# Refining a nanobody against a Sinorhizobium acyltransferase

A loop glutamine, able both to donate and to accept hydrogen bonds, marks this site on an acyltransferase from Sinorhizobium. Nearby strands carry valine, leucine and serine side chains, flanked by arginines and glutamates.

The target sequence, possibly a single domain: MFEIFAKNKELIQVSGQKVIDNSSITVKGENSSVVIAGGGMYRGAKILIESDNSSVLIEEGVIFTGSIFLKGKGRNSVRIGRGSTFGNATIICSEGSSFSCGFDCMFAWAIEVRTTDSHGIFDLATGERVNAPENISIGNHVWVAAKATLAKGTTIGDGCVVGMNSFCNRDYGVENSIIVGNPARVARSGIRWERPLLG

The starting nanobody: DVQLVESGGGLVQPGGSLRLSCAASGDTRRIYVMGWYRQAPGKQRELVATIFSSGSIDYADSVKGRFTISRDNAKNTVYLQMNSLRPEDTAVYYCNAFTIGKTNRIDHYWGQGTLVTVSS

In silico complex, binder last:
Amino acid sequence: MFEIFAKNKELIQVSGQKVIDNSSITVKGENSSVVIAGGGMYRGAKILIESDNSSVLIEEGVIFTGSIFLKGKGRNSVRIGRGSTFGNATIICSEGSSFSCGFDCMFAWAIEVRTTDSHGIFDLATGERVNAPENISIGNHVWVAAKATLAKGTTIGDGCVVGMNSFCNRDYGVENSIIVGNPARVARSGIRWERPLLG
Amino acid sequence: DVQLVESGGGLVQPGGSLRLSCAASGDTRRIYVMGWYRQAPGKQRELVATIFSSGSIDYADSVKGRFTISRDNAKNTVYLQMNSLRPEDTAVYYCNAFTIGKTNRIDHYWGQGTLVTVSS
């Protein structure tokens, strides 16, 4: 079972899972909730919500190892679509921002997702902040290869592949494409990928 | 916003049956999951059964085989058929719903509860 630490456990709804091992849910924020649909697998999964009015929704059949942190001010949210799998990911949302992915995504390991830089950078002359948080939105059937970073403002359409060790930081505006590099760019379009290993 | 109204609670003998209803109104199109929780005196509120918009259903182990959750989409109503009731099923039963907003944030809503008393 998940270890659950919360003032208001009625806002935490976890359905039956195939596996739960060494996993926890901590909710410190007021009026913050967690809903985890059934049939998934959670190993070494940590969900921490420090922010108020924030939420995590994980749909059916998700496999997750890693951490989800909703921190700071503002209403933060994470939504993970059905059947998506995470080998090991750290997902951080802060300052009123969100991360979402669609169904059947494949996130490898050493994945970092950050909607925020956590600290402010200001124009010296005007005093205006230049590094506001931005949402991250991943479509359906997206493969995010090992060591990739999805930084604030990343939007990736259905069927894309993010190459190993890539740094994504913008709306790529494409489907069925390979996105690679630091900073990442579209390298090829008109592709598809599939989970079975080729032997 | 979503409003939830429970009905169907009452006094019943052990081994008996009751059917609870939860009617939803308002922004019902955004409902992702509805369910039943119960709270016995001096205890924390606990999950009993849920039904997702996909049709997937979960039950707490303590009620499997005795309780059945179902949904009438035309009436936006969720039912809990409780059979083979036991004294330990005595509680206030609350209907609950979680909705998904445009920003993928979930919100939650509760009914006022309906009392079920199982005693000989």
């Amino acid at each position: 079972m998940f270890e659950i630490f919360a003032k208001n456990k009625e806002l935490i709804q976890v359905s039956g899972q195939k596996v739960i091992d060494n996993s926890s849910i901590t909710v410190k924020g007021e009026n913050s909730s967690v809903v985890i649909a059934g049939g998934g697998m959670y190993r070494g999964a940590k969900i921490l919500i420090e922010s108020d009015n924030s939420s995590v929704l994980i749909e059916e059949g998700v496999i997750f190892t890693g951490s989800i942190f909703l921190k700071g001010k503002g209403r933060n949210s994470v939504r993970i679509g059905r059947g998506s799998t995470f080998g090991n990911a750290t997902i951080i949302c802060s300052e009123g921002s969100s991360f979402s992915c669609g169904f059947d995504c494949m996130f490898a390991w050493a994945i970092e997702v950050r909607t925020t830089d956590s600290h402010g950078i200001f124009d010296l002359a005007t005093g205006e902040r230049v590094n506001a948080p931005e949402n991250i939105s991943i479509g359906n059937h997206v493969w995010v290869a090992a060591k990739a970073t999805l930084a604030k403002g990343t939007t990736i359409g259905d069927g894309c592949v993010v190459g190993m060790n890539s740094f994504c930081n913008r709306d790529y505006g494409v489907e069925n494409s390979i996105i690679v590099g630091n900073p990442a760019r579209v390298a090829r379009s008109g592709i598809r990928w599939e989970r079975p290993l080729l032997g | 916003d979503v409003q939830l109204v429970e009905s169907g609670g009452g006094l019943v003998q052990p081994g008996g049956s009751l059917r609870l209803s939860c009617a939803a109104s308002g922004d019902t199109r955004r409902i992702y999951v509805m369910g039943w929780y119960r709270q016995a005196p001096g205890k924390q509120r606990e999950l009993v059964a849920t039904i997702f918009s996909s049709g997937s259903i979960d039950y707490a182990d303590s009620v499997k085989g005795r309780f059945t959750i179902s949904r009438d989409n035309a009436k936006n109503t969720v039912y809990l058929q409780m059979n083979s009731l036991r004294p330990e099923d005595t509680a206030v039963y609350y209907c609950n719903a979680f909705t998904i907003g445009k920003t993928n944030r979930i919100d939650h809503y509760w009914g006022q509860g309906t009392l079920v008393t199982v005693s000989s």

All structures and outcomes here come from prediction, not experiment. Each variant is compared with the parent, the best design so far. Numbering runs sequentially along each chain, with no antibody scheme. Target residues are labelled as such, and all others belong to the nanobody.

## 1. V33→H/T103→N/I106→Y

This variant is far inferior by the score, and no reliable complex is predicted. In the parent, V33 of CDR1 grazes target Q13 and V35. In CDR3, T103 and I106 form backbone hydrogen bonds to target S77 and S55 respectively, and I106 rests against target V35, S55 and L57. Tyrosine may be too bulky there, though any of the changes could be responsible.

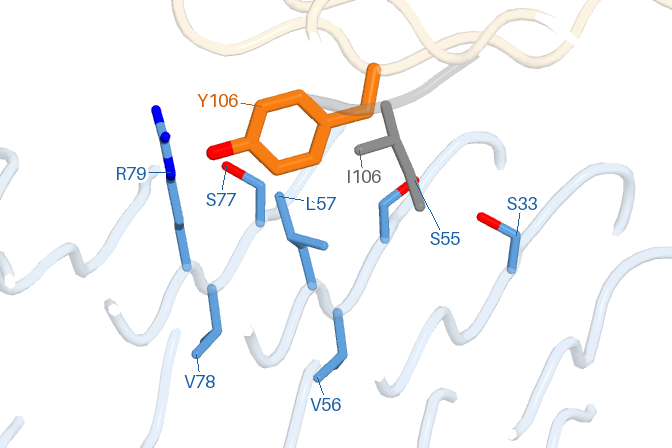
I106→Y near target S55 and L57, with the old side chain gray, the new one orange and target residues blue. Throughout, dashed lines are the polar contacts of just the one model drawn; some don't hold up in repeat predictions, and the text doesn't count them.

## 2. Y32→K/D58→E/N104→R

By the score this combination is far inferior, with no dependable pose. The parent's Y32 lies against target L57, D58 in CDR2 hydrogen-bonds to target S15, and N104 in CDR3 bonds to target R79 and S100. An arginine at 104 would bring positive charge beside target R79, a plausible source of repulsion.

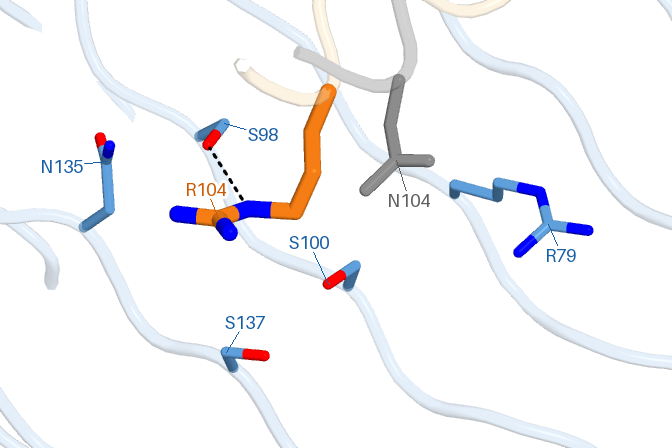
N104→R near target R79 and S100.

## 3. Y32→N/D58→Y/I106→V

The score marks this variant as far inferior, and its placement is uncertain. Asparagine and valine offer less nonpolar surface than the Y32 and I106 that cover target L57, while tyrosine puts a large ring beside target S15. These effects cannot be separated.

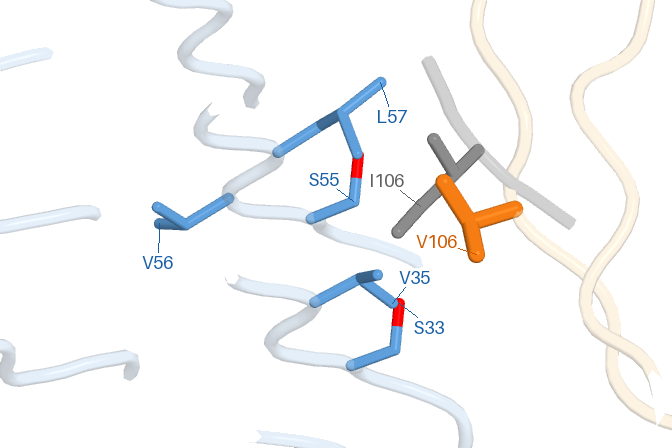
I106→V near target V35, S55 and L57.

## 4. V33→I/H108→Y

These changes prove far inferior by the score, leaving no credible pose. The parent's H108, in CDR3, leans on target L11 and hydrogen-bonds to target N31. Tyrosine's longer reach may spoil that bond, or isoleucine may crowd position 33.

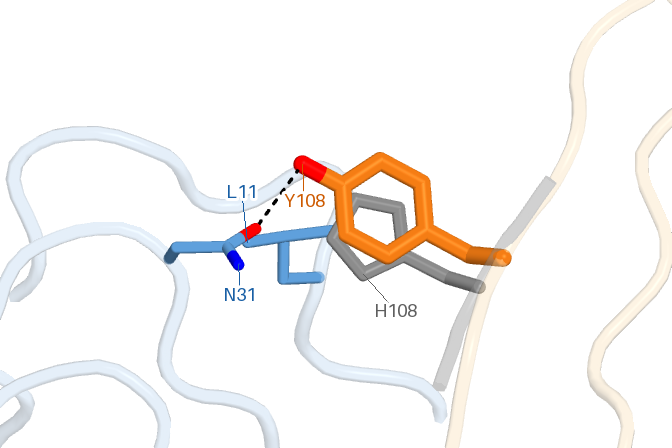
H108→Y near target L11 and N31.

## 5. R105→D/H108→Y

The result is far inferior by the score, without a trustworthy complex. R105 in CDR3 sits uncomfortably near the like charge of target R75, so aspartate looks attractive. However, R105 also lies along target R75 and S77 and bonds to the backbone of the former, which a short aspartate may not manage. H108→Y, shared with variant 4, could equally explain the loss.

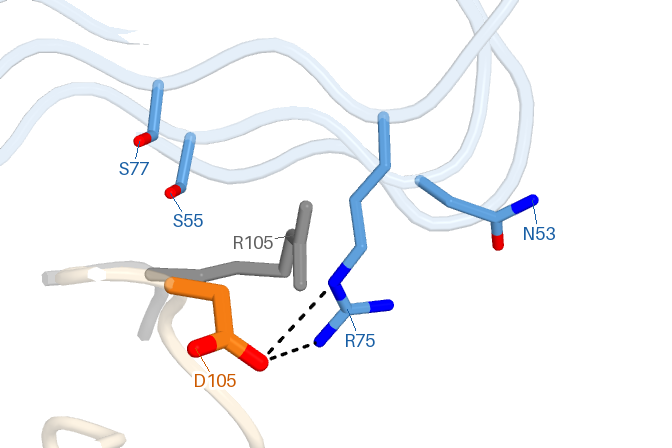
R105→D near target R75 and S77.

## 6. V33→R/D58→N/D107→S

No convincing pose emerges for this variant, which is far inferior by the score. Serine removes the charge behind the salt bridge from D107 in CDR3 to target R75. Arginine adds bulk near target Q13 and V35, and asparagine alters the hydrogen-bond partner of target S15.

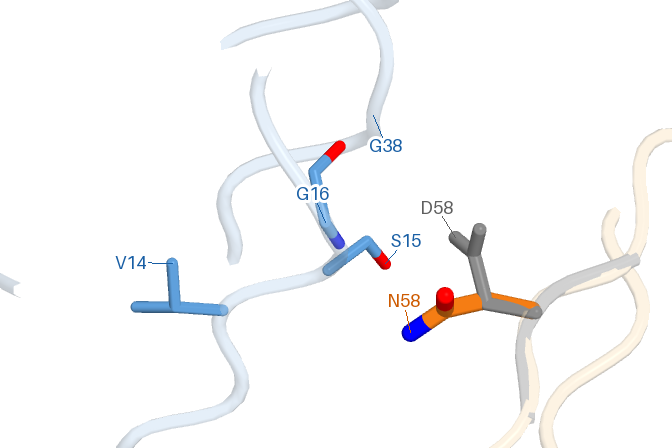
D58→N laid onto the parent's pose, near target S15 and G16.

## 7. F52→E/F98→I/N104→R

Against the parent, this trio is far inferior by the score and has no settled pose. It removes the ring of F52 in CDR2 from target A37 and that of F98 in CDR3 from target V35. Lost nonpolar contact is a likely cost, and arginine again approaches target R79.

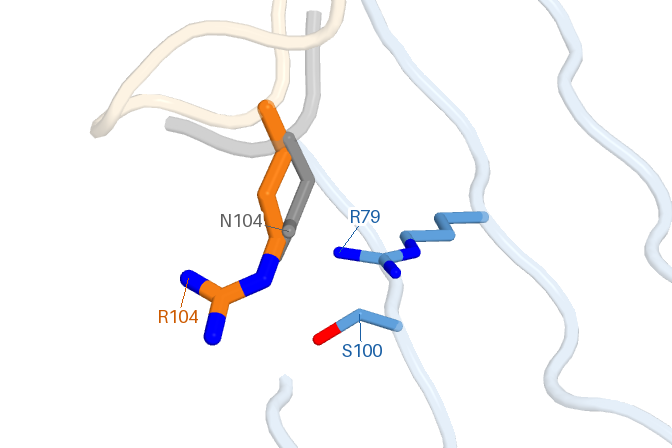
N104→R laid onto the parent's pose, near target R79 and S100.

## 8. N96→L/F98→K

The score rates this pair far inferior, with no reliable docking. N96, at the base of CDR3, has no steady target contact in the parent. Lysine at 98 replaces a ring on target V35 with a charged chain, which probably suits that nonpolar neighbour poorly.

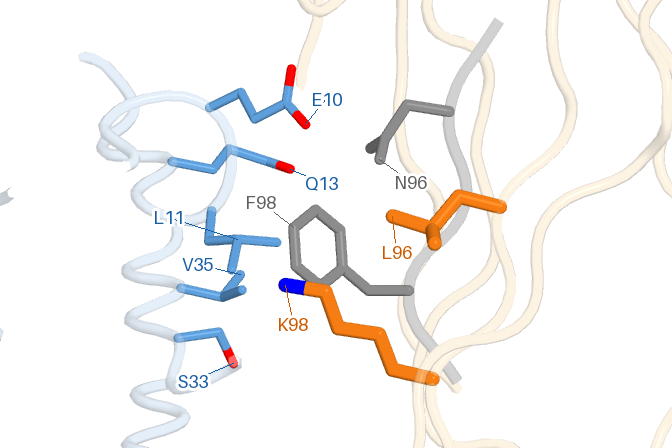
N96→L/F98→K near target L11, Q13 and V35.

## 9. V33→S/F52→Y/I106→L

This variant is far superior by the score and becomes the parent. Y52 keeps the contact with target A37 and adds a hydrogen bond to target Q13, which S33 only brushes. L106 preserves isoleucine's contacts with target V35, S55 and L57, including the backbone bond. D58 loses its bond to target S15. The new hydroxyl at 52 may help, but no change is isolated.

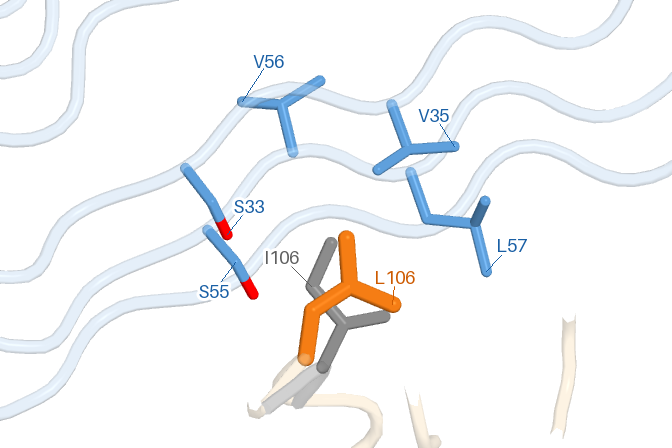
I106→L near target V35, S55 and L57.

## 10. Y32→F/T50→L

By the score these changes are far inferior, and the pose becomes unreliable. Phenylalanine keeps the ring that meets target L57 but drops its hydroxyl. Leucine replaces the small, polar T50 of CDR2, which rests on target Q13, and may crowd that glutamine.

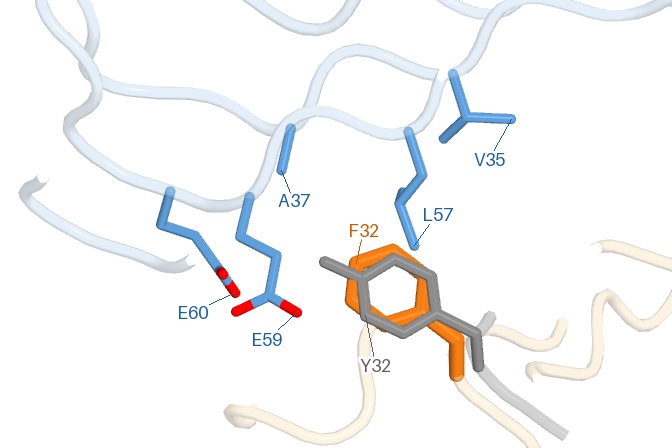
Y32→F near target L57, E59 and E60.

## 11. F98→G/T103→N

The variant comes out far inferior by the score, lacking a dependable pose. The parent's F98 now spans target L11, Q13 and V35, so glycine probably leaves a gap. T103 bonds to target S77 through its backbone, so that contact says little about asparagine's effect.

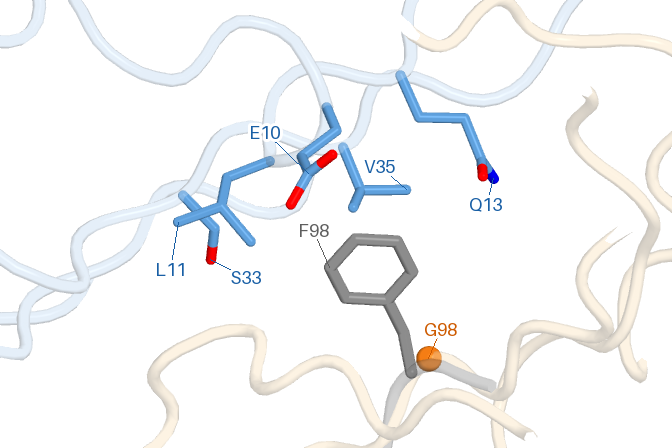
F98→G laid onto the parent's pose, near target L11, Q13 and V35.

## 12. I57→T/D58→G

This pair is superior by the score and is carried forward. Position 57 in CDR2 has no steady contact before or after. G58 gives up aspartate's bond to the backbone of target G38 and merely skims target S15. Elsewhere, Y32 gains contact with target V35 and a hydrogen bond to target E60, while S33 takes over from Y52 in bonding to target Q13. Removing the side chain may let the loops settle differently.

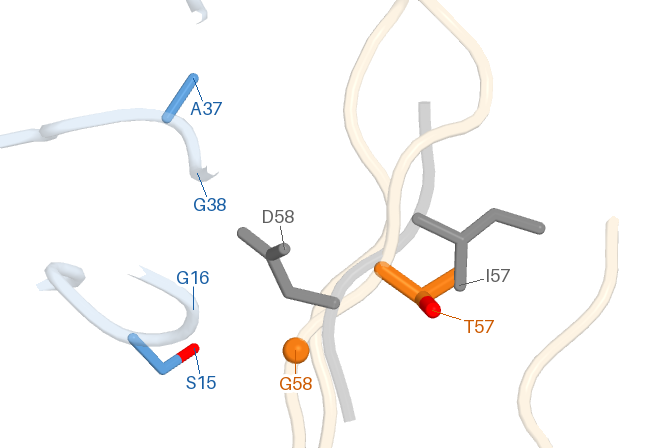
I57→T/D58→G near target S15 and G38.

## 13. I100→Q/R105→Y

The score finds this variant inferior, so the parent stays. In CDR3, I100 rests on target L57, whereas Q100 only grazes target L57, E59 and R79. Y105 removes the like charge and hydrogen-bonds to target R75, but loses contact with target S77. D107 regains its salt bridge to target R75, and framework L47 meets target Q13. Looser packing apparently outweighs these gains.

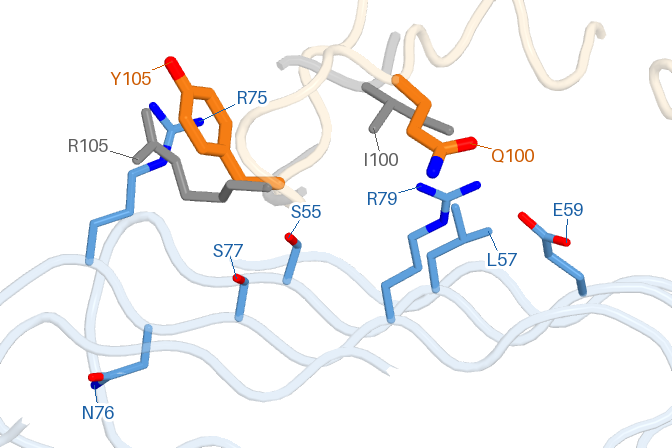
I100→Q/R105→Y near target L57, R75 and R79.

## 14. I100→V/R105→L

Superior by the score, this variant replaces the parent. V100 stays against target L57 and also meets target R79. L105 removes the like charge beside target R75, keeps contact with target R75 and S77, and adds target S54. Comparison with variant 13 suggests that charge relief pays when packing survives.

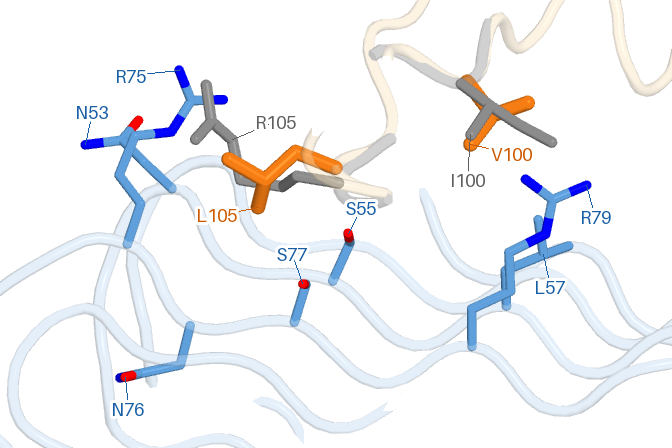
I100→V/R105→L near target L57, R75, S77 and R79.

## 15. Y52→F/G58→D/F98→L

These changes are inferior by the score and are not kept. F52 retains target A37 but loses tyrosine's packing and backbone hydrogen bond at target I36. L98 holds only target V35, where phenylalanine also reaches target L11, Q13 and S33. D58 gains contact with target S15 and a bond to the backbone of target G16, and both L106 and H108 pick up target S33. However, the nanobody's S33 and T50 release target Q13, and Y32 leaves target V35. The thinner contact around target Q13 may explain the decline.

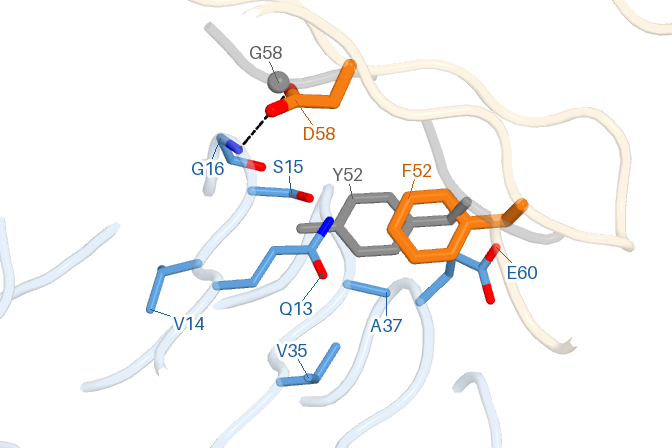
Y52→F/G58→D near target S15, G16 and A37.

## What this target wants

The best design is variant 14, carrying V33→S/F52→Y/I57→T/D58→G/I100→V/R105→L/I106→L. It is far superior to the start by the score, with a confidently predicted interface.

Its sequence: DVQLVESGGGLVQPGGSLRLSCAASGDTRRIYSMGWYRQAPGKQRELVATIYSSGSTGYADSVKGRFTISRDNAKNTVYLQMNSLRPEDTAVYYCNAFTVGKTNLLDHYWGQGTLVTVSS

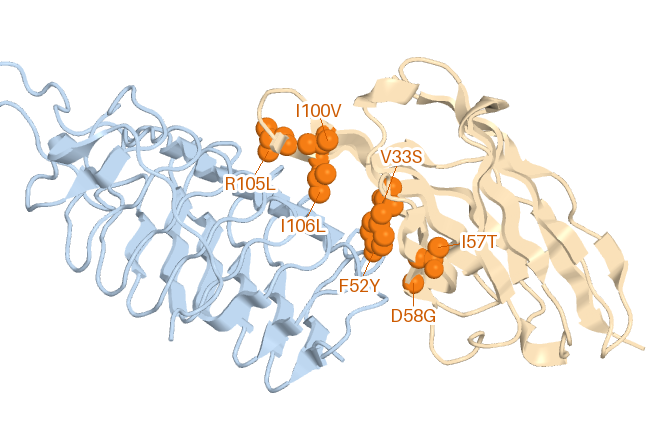
The final complex, with the target pale blue, the nanobody pale orange and side chains that differ from the start as orange spheres.

The predictions favor nonpolar cover over target L11, V35 and L57, supplied by the rings of Y32 and F98 and the aliphatic V100 and L106. Target Q13 takes hydrogen bonds from S33, Y37 and N96, with T50 alongside. Y52 offers target I36 both a ring and a hydroxyl, while position 58 fares best as glycine.

Near the target's arginines, the models prefer neutral side chains: L105 against target R75 and N104 bonded to target R79. Worth preserving too are the backbone bonds of T103 and L106, the hold of H108 on target L11 and N31, and the salt bridge from framework R45 to target E10.

The predictions discourage bulk at 33 and 50, loss of the ring at 98, glutamine at 100 and positive charge at 104 or 105. Because every variant combines changes, each of these preferences remains an inference.